Q: The target is a rhodanese-like domain-containing protein from Paraburkholderia, possibly just one domain of it, and the binder is a 66-residue minibinder.

Target: MYRFEDYDLIIDARSEREYAVDHIPGAINLPVVSNDEYAEVGTLHRTDKMRAYLIGVSYSLKNISRHLDTVIAGRPRHGRVLVYCFRGGKRSRLWFDALDTIGYEVDRLPGGWKGYRRWVNEQLRKLPREFSYVVLSGSTGCGKTRLLDQLEAVGAQVLNLEGARVSPGLGYWCDTWYPAADAEIL

Starting design: SPLPIVIVVPSVDSEDDVEEEFEVKDGDETYYLNILVESKIDEDGRKYQKVLILDSNGNLTIIRVN

Co-folded model of the target and the binder:
Amino acid sequence: MYRFEDYDLIIDARSEREYAVDHIPGAINLPVVSNDEYAEVGTLHRTDKMRAYLIGVSYSLKNISRHLDTVIAGRPRHGRVLVYCFRGGKRSRLWFDALDTIGYEVDRLPGGWKGYRRWVNEQLRKLPREFSYVVLSGSTGCGKTRLLDQLEAVGAQVLNLEGARVSPGLGYWCDTWYPAADAEIL
Amino acid sequence: SPLPIVIVVPSVDSEDDVEEEFEVKDGDETYYLNILVESKIDEDGRKYQKVLILDSNGNLTIIRVN
């Protein structure tokens, strides 16, 4: 079990505007796209989704390259890195892949900033709870479904990610470059 | 002891990462879990999964599934 302070580096891959409003304590802002680039890609996505993704990936690769040269290269090597964006790990995937390829021990934050904000809000209203987990993997079949039904019958809570998918649209990159409404950026 | 939360992950042969937010109960309280399942390949070329869970307490739990 880890907390945010267990990471030697926390990268906020969101825009500068998002970071300035609020961020995970200790995180540094290394955005995959600038405010202007984000607006450009979002506008283009309304009329030419494939070109919007091409430009968005192009900006992200340029910005990540610059951050590696100007920020990462000057920091102590090795240690645990956490990367997050607004929603889950989807937008931060290029950052994650670059750091993982270089050999950093890197994780993506599930739920991203949105998940963190929910936790902060709930800390003000609810007692802390620690949960324990059992992971079921392997081939799906009638026996597995029957087991899950029996587990639920005895009171276990079953969270099923089978059939969960990356949001549709223009394939893998759609969710990375198409965040929720502009109000969520603020 | 309280029953553990059961997490069902997709086949290790899937190459896509999956992510979902779930509601879980403890007594009358509702909590949220954000779960990310990453498909990874080890040094020997064998596929495995990394399950990351952010709970309502800000704890990040990481489970490897072979």

How does the binder sit?

A: Every structure and outcome here is a computational prediction, not an assay result. The binder's first strand runs between two target segments, S132 to L136 and Q157 to L161, making backbone hydrogen bonds with both. Other strands cover the target's P110 and Y133, and salt bridges reach its R93, D100, D107, R108, R118 and R129. Each candidate is compared with the parent, the best design so far.

Q: Does V8P, in the binder's first strand, weaken the interaction?

A: Yes, the predicted interaction is far weaker. V8 touches the target's L148, N160 and E162 and pairs its backbone with L159 and L161. With proline, no reliable binding arrangement emerges. Proline lacks a backbone NH and fits poorly inside a sheet, so it probably disrupts the pairing.

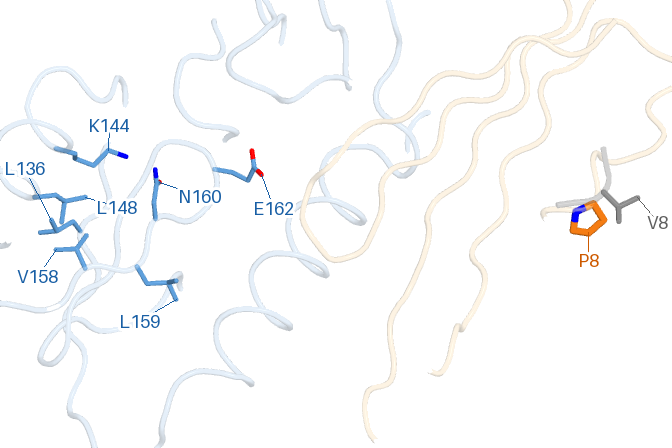
V8P near the target's L148, L159, N160 and E162, with the old side chain gray, the new one orange and target residues blue. Only one of the repeated predictions is pictured each time, with dashes for its possible hydrogen bonds; the text follows the consensus of the predictions, so the two can differ.

Q: Do F22L and Y31L together improve binding, or are they a liability?

A: They're a large predicted liability. In the second strand, F22 lies against the target's L159, N160 and L161. In the third, Y31 meets its K126, R129 and F131 and hydrogen-bonds to the L127 backbone. The candidate's placement is too uncertain to give new contacts. Leucines may cover these surfaces less well than rings, but neither swap can be blamed alone.

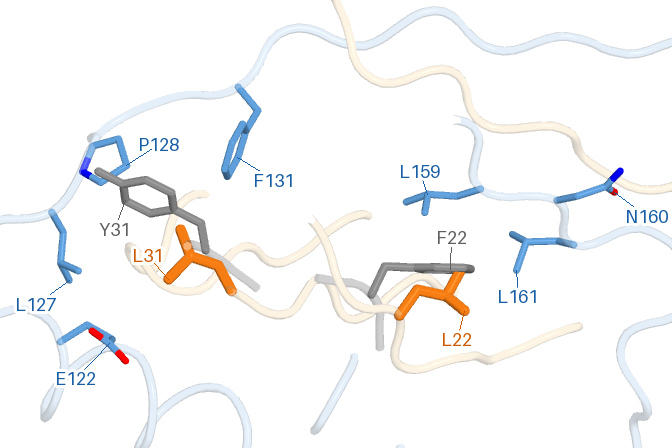
F22L and Y31L with the target's L127, F131, L159, N160 and L161.

Q: Rank L3I plus P4K against the parent: which binds more strongly?

A: The candidate is predicted to be far stronger, and becomes the parent. At the start of the first strand, L3 lay against the target's V154 to A156, and P4 against S132 to V134. These positions now trade sides. I3 touches R129 and F131 and pairs its backbone with E130 and S132, while K4 touches A156 and pairs with Q157. Replacing proline restores a backbone NH, and isoleucine favors strands, so longer sheet pairing is a plausible cause, though the swaps share the credit.

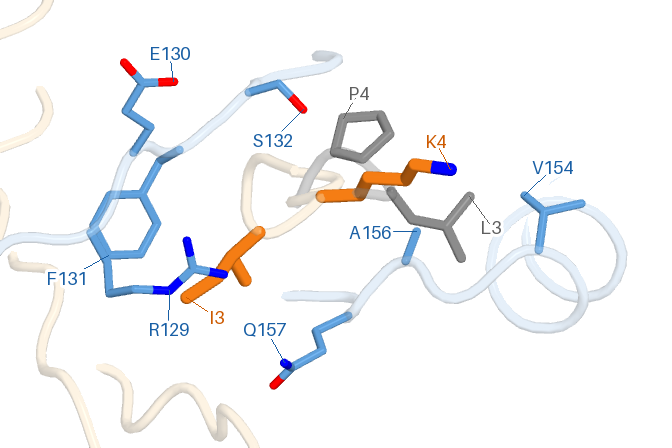
L3I and P4K, the old binder laid onto the new pose, with the target's R129 to S132, A156 and Q157.

Q: Do E19T and E21Q, in the second strand, reduce the binder's hold?

A: Yes, the modelled hold is reduced. E19 touches the target's G88 and hydrogen-bonds to the G111 backbone, whereas the shorter threonine only grazes R87 and G111. Q21 still hydrogen-bonds to the target's R118 but cannot form E21's salt bridge. Lost reach, lost charge or both may be responsible.

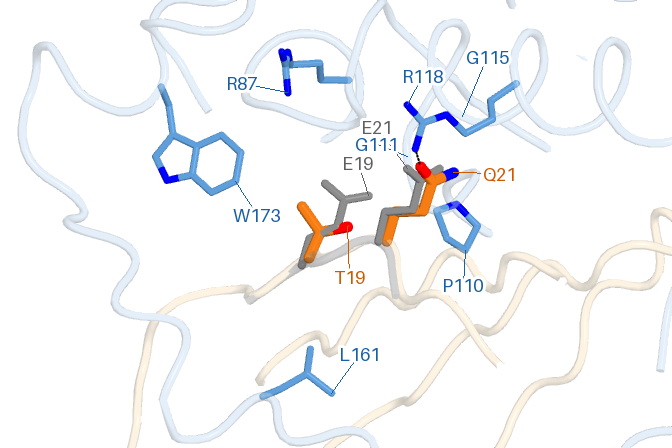
E19T and E21Q with the target's R87, G111 and R118.

Q: Do I53V and L54V, in the fourth strand, weaken the interaction?

A: No, it's essentially unaffected in the prediction, so the parent stays. V53 meets the target's Y133 as isoleucine does. V54 keeps P110 but loses leucine's contacts with L109 and G115. Smaller side chains seem tolerable here when they remain hydrophobic.

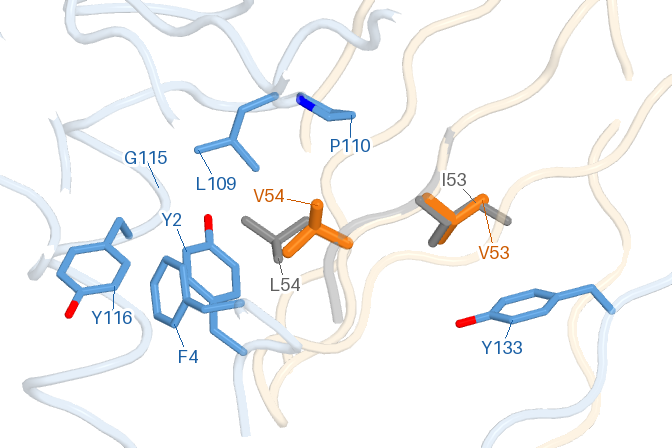
I53V and L54V with the target's L109, P110, G115 and Y133.

Q: Does D16E improve binding, or is it a liability?

A: Neither; it's predicted to be neutral. The binder's D16 sits in a loop against the target's V166, while glutamate, equally charged but longer, finds no lasting partner. That contact apparently contributes little.

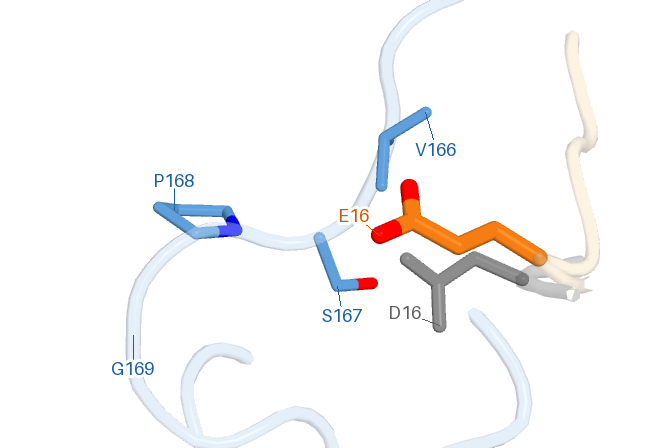
D16E beside the target's V166, S167 and P168.

Q: Which binds more strongly, the parent or a candidate with Y31V and K50Y?

A: The parent, by a wide predicted margin. Of tyrosine's target partners, V31 retains only F131. In the fourth strand, Y50 gives up lysine's salt bridge to the target's D107 and finds no stable replacement. The binder also shifts, and its S1 and P2 lose their contacts with the target's R129 to F131. Either swap could drive this.

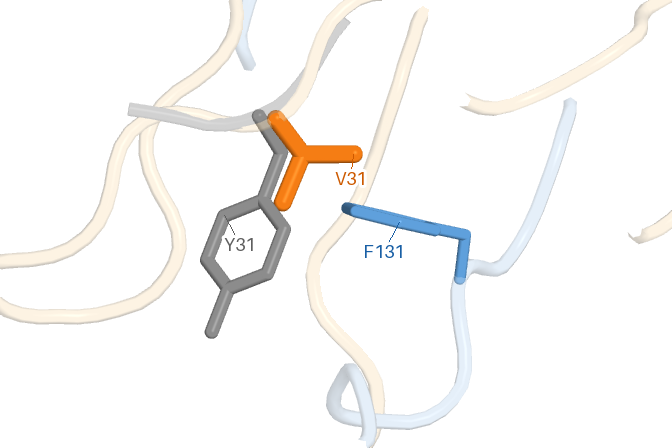
Y31V, the old binder laid onto the new pose, with the target's F131.

Q: Does Y31M alone reduce the hold?

A: Yes, the computed hold drops sharply. Methionine still reaches the target's K126, R129 and F131, but the hydrogen bond to the L127 backbone disappears. Leucine, valine and methionine at this position all appear in much weaker candidates, and this one isolates the swap. That suggests tyrosine's rigid ring, its hydroxyl or both matter.

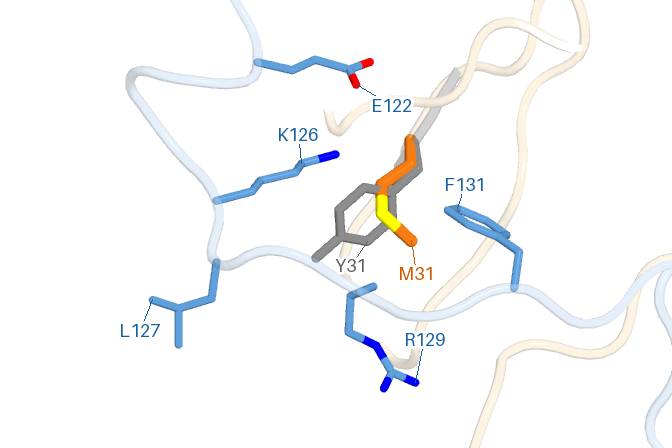
Y31M with the target's K126, L127, R129 and F131.

Q: Does V9A weaken the interaction?

A: No, the predicted interaction is about the same. Alanine loses valine's contacts with the target's V135 and S137 but keeps the backbone pairing with L136, and the binder's I7 picks up V135. At this end of the first strand, the backbone seems to matter more than the side chain.

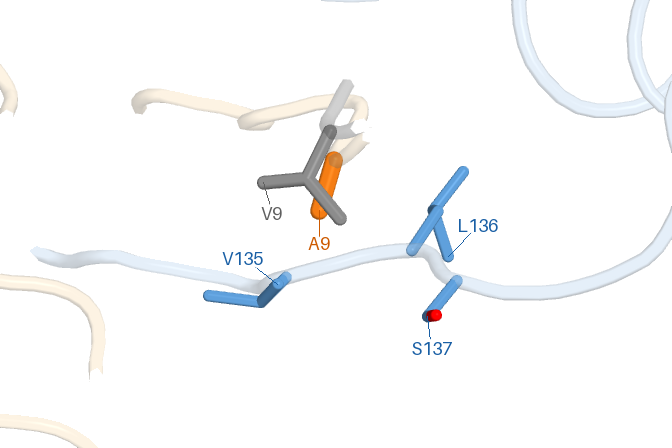
V9A with the target's V135, L136 and S137.

Q: Is V18W an improvement or a liability?

A: It's a predicted liability. In the second strand, V18 rests on the target's L161. Tryptophan only brushes that residue, and the binder's V37 loses it too. The large ring probably fits poorly where a compact side chain can sit close.

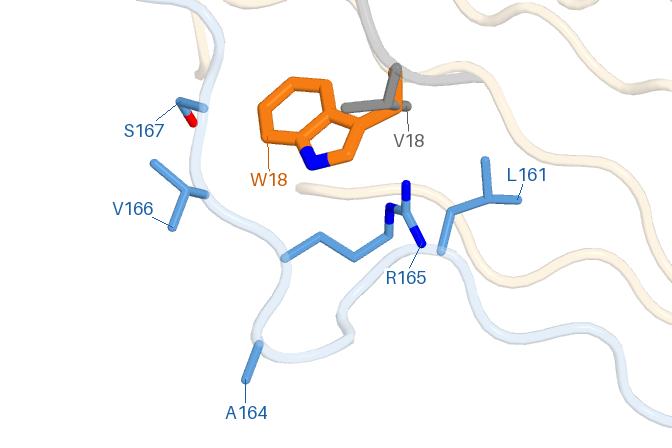
V18W with the target's L161 and A164 to S167.

Q: How does T61A, in the fifth strand, rank against the parent?

A: They look equivalent in the prediction. Alanine keeps threonine's contact with the target's Y133 and adds M1, so the hydroxyl appears dispensable.

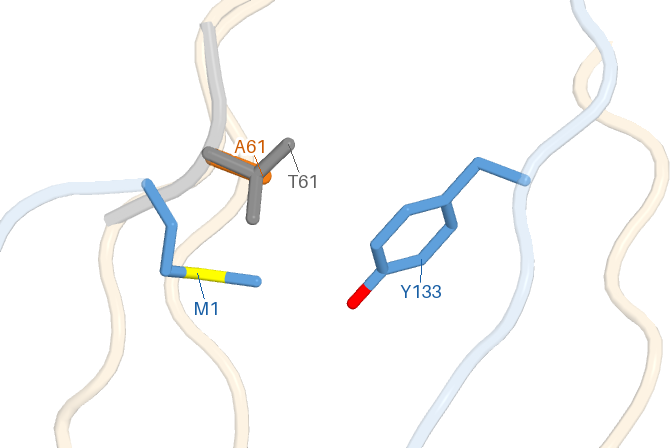
T61A with the target's M1 and Y133.

Q: Do E20Q and L54S reduce the hold?

A: Yes, the predicted hold is much weaker. The binder's position 20, in the second strand, only skims the target's N160, L161 and A164 before and after. S54 keeps P110 but loses L109 and G115. Valine loses the same contacts without a clear cost, so contacts alone don't explain this. Polar serine may suit that hydrophobic patch poorly, but E20Q could also contribute.

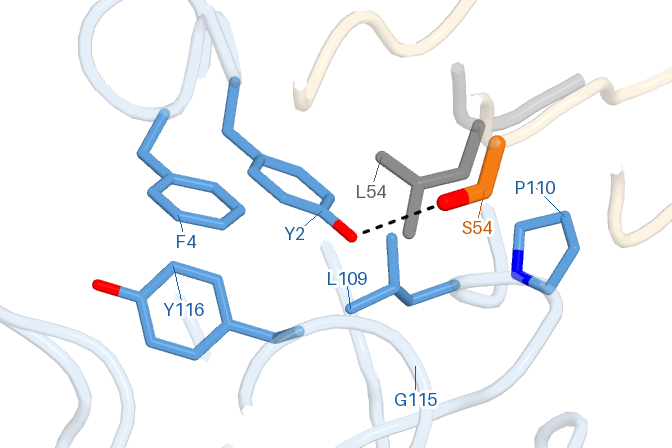
L54S with the target's F4, L109, P110 and G115.

Q: Do K40R and L52T weaken the interaction?

A: No, the modelled interaction tightens, and this candidate becomes the parent. In the third strand, R40 keeps lysine's salt bridge to the target's D100 and adds contact with F96, perhaps because arginine's flat end suits an aromatic neighbor. In the fourth, T52 touches the target's P110 as leucine did, and nearby L54 gains the target's F4. Neither swap is isolated. The binder's Y31 also loses its hydrogen bond to L127, so that bond alone is unlikely to explain tyrosine's value.

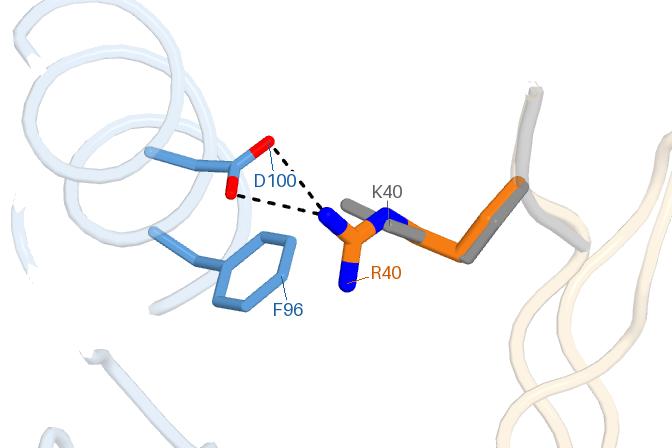
K40R with the target's F96 and D100.

Q: Does I5V improve binding, or is it a liability?

A: Neither; the computed effect is neutral. This first-strand position loses the target's F131 but keeps Y133, L159 and the backbone bonds to S132 and V134. Valine, also branched and strand-friendly, seems sufficient.

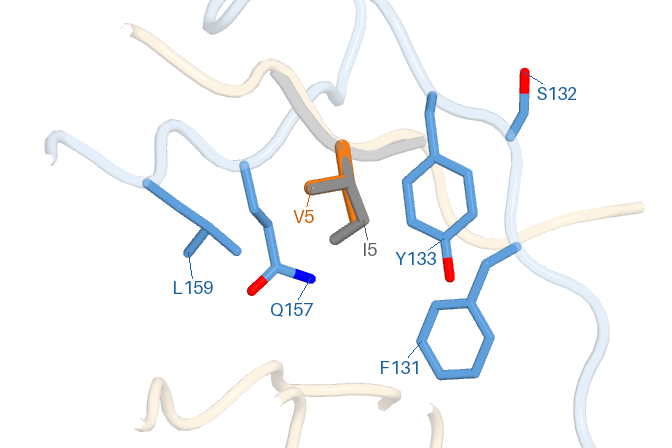
I5V with the target's F131, S132, Y133 and L159.

Q: Rank V6A plus I62V against the parent.

A: Their predicted binding looks equivalent. A6 loses the target's L136 and L151 but keeps V158 and the backbone pairing with Q157 and L159. In the fifth strand, V62 touches the target's Y2 as isoleucine does. Again, the first strand appears to tolerate trimming while its pairing survives.

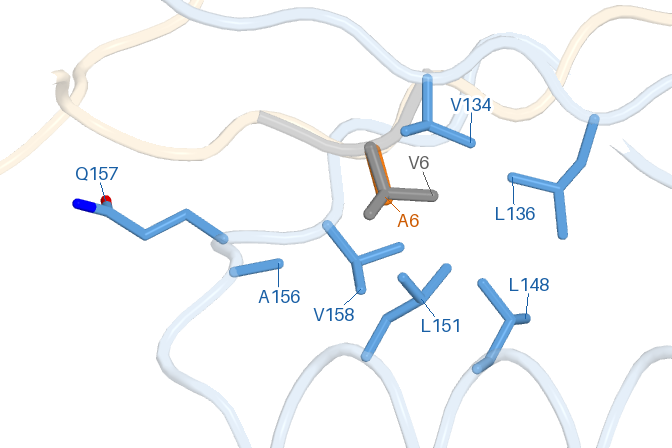
V6A with the target's L136, L151, Q157 and V158.

Q: Does L54F reduce the hold?

A: No, the predicted hold becomes firmer, and the swap is kept. Leucine touched the target's F4, L109, P110 and G115. Phenylalanine keeps the first three and reaches W119 in place of G115. A larger aromatic side chain probably fills this hydrophobic patch better, consistent with the valine candidate holding level and the serine candidate falling.

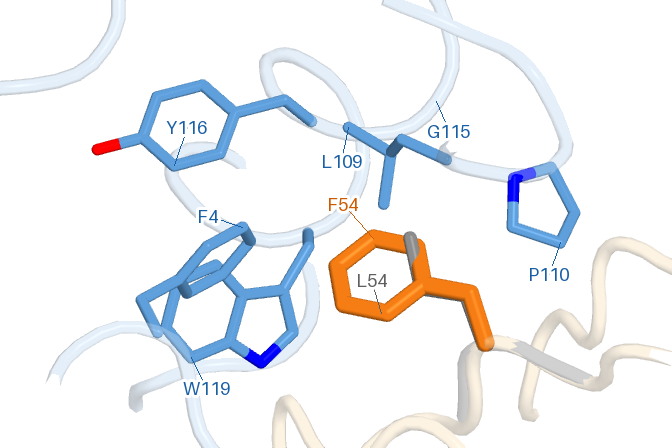
L54F with the target's F4, L109, P110, G115 and W119.

Q: Which design is best overall?

A: The one carrying L3I, P4K, K40R, L52T and L54F. It is predicted to bind far better than the start, with a confidently modelled interface.

Final design: SPIKIVIVVPSVDSEDDVEEEFEVKDGDETYYLNILVESRIDEDGRKYQKVTIFDSNGNLTIIRVN

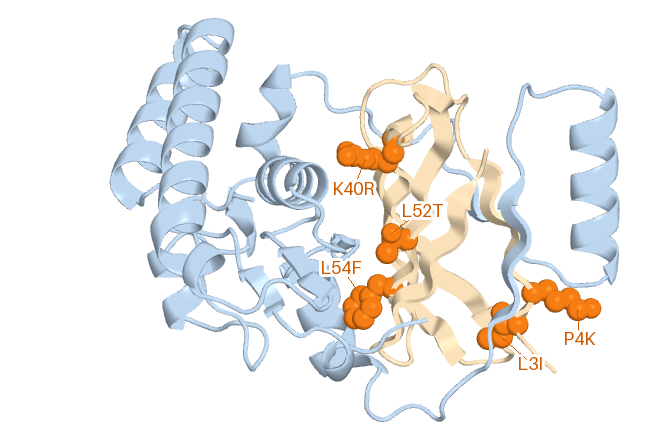
The whole final complex, target pale blue and binder pale orange, with side chains that differ from the start as orange spheres.

Q: What does this target want from a binder?

A: The predictions favor an unbroken strand at binder positions 3 to 9, pairing with the target's E130 to L136 on one side and Q157 to L161 on the other. I3 with K4 suits its start, and positions 5, 6 and 9 each accept a smaller hydrophobic side chain.

They also favor tyrosine at binder position 31, phenylalanine at 54 against the target's F4, L109, P110 and W119, and a compact residue at 18 against its L161. With less certainty, because these were changed only in pairs, they favor R40 with T52 and keeping F22, E19, E21 and K50, the last two opposite the target's R118 and D107.

They argue against proline within the pairing strand, nonaromatic residues at 31, tryptophan at 18 and probably a small polar residue at 54.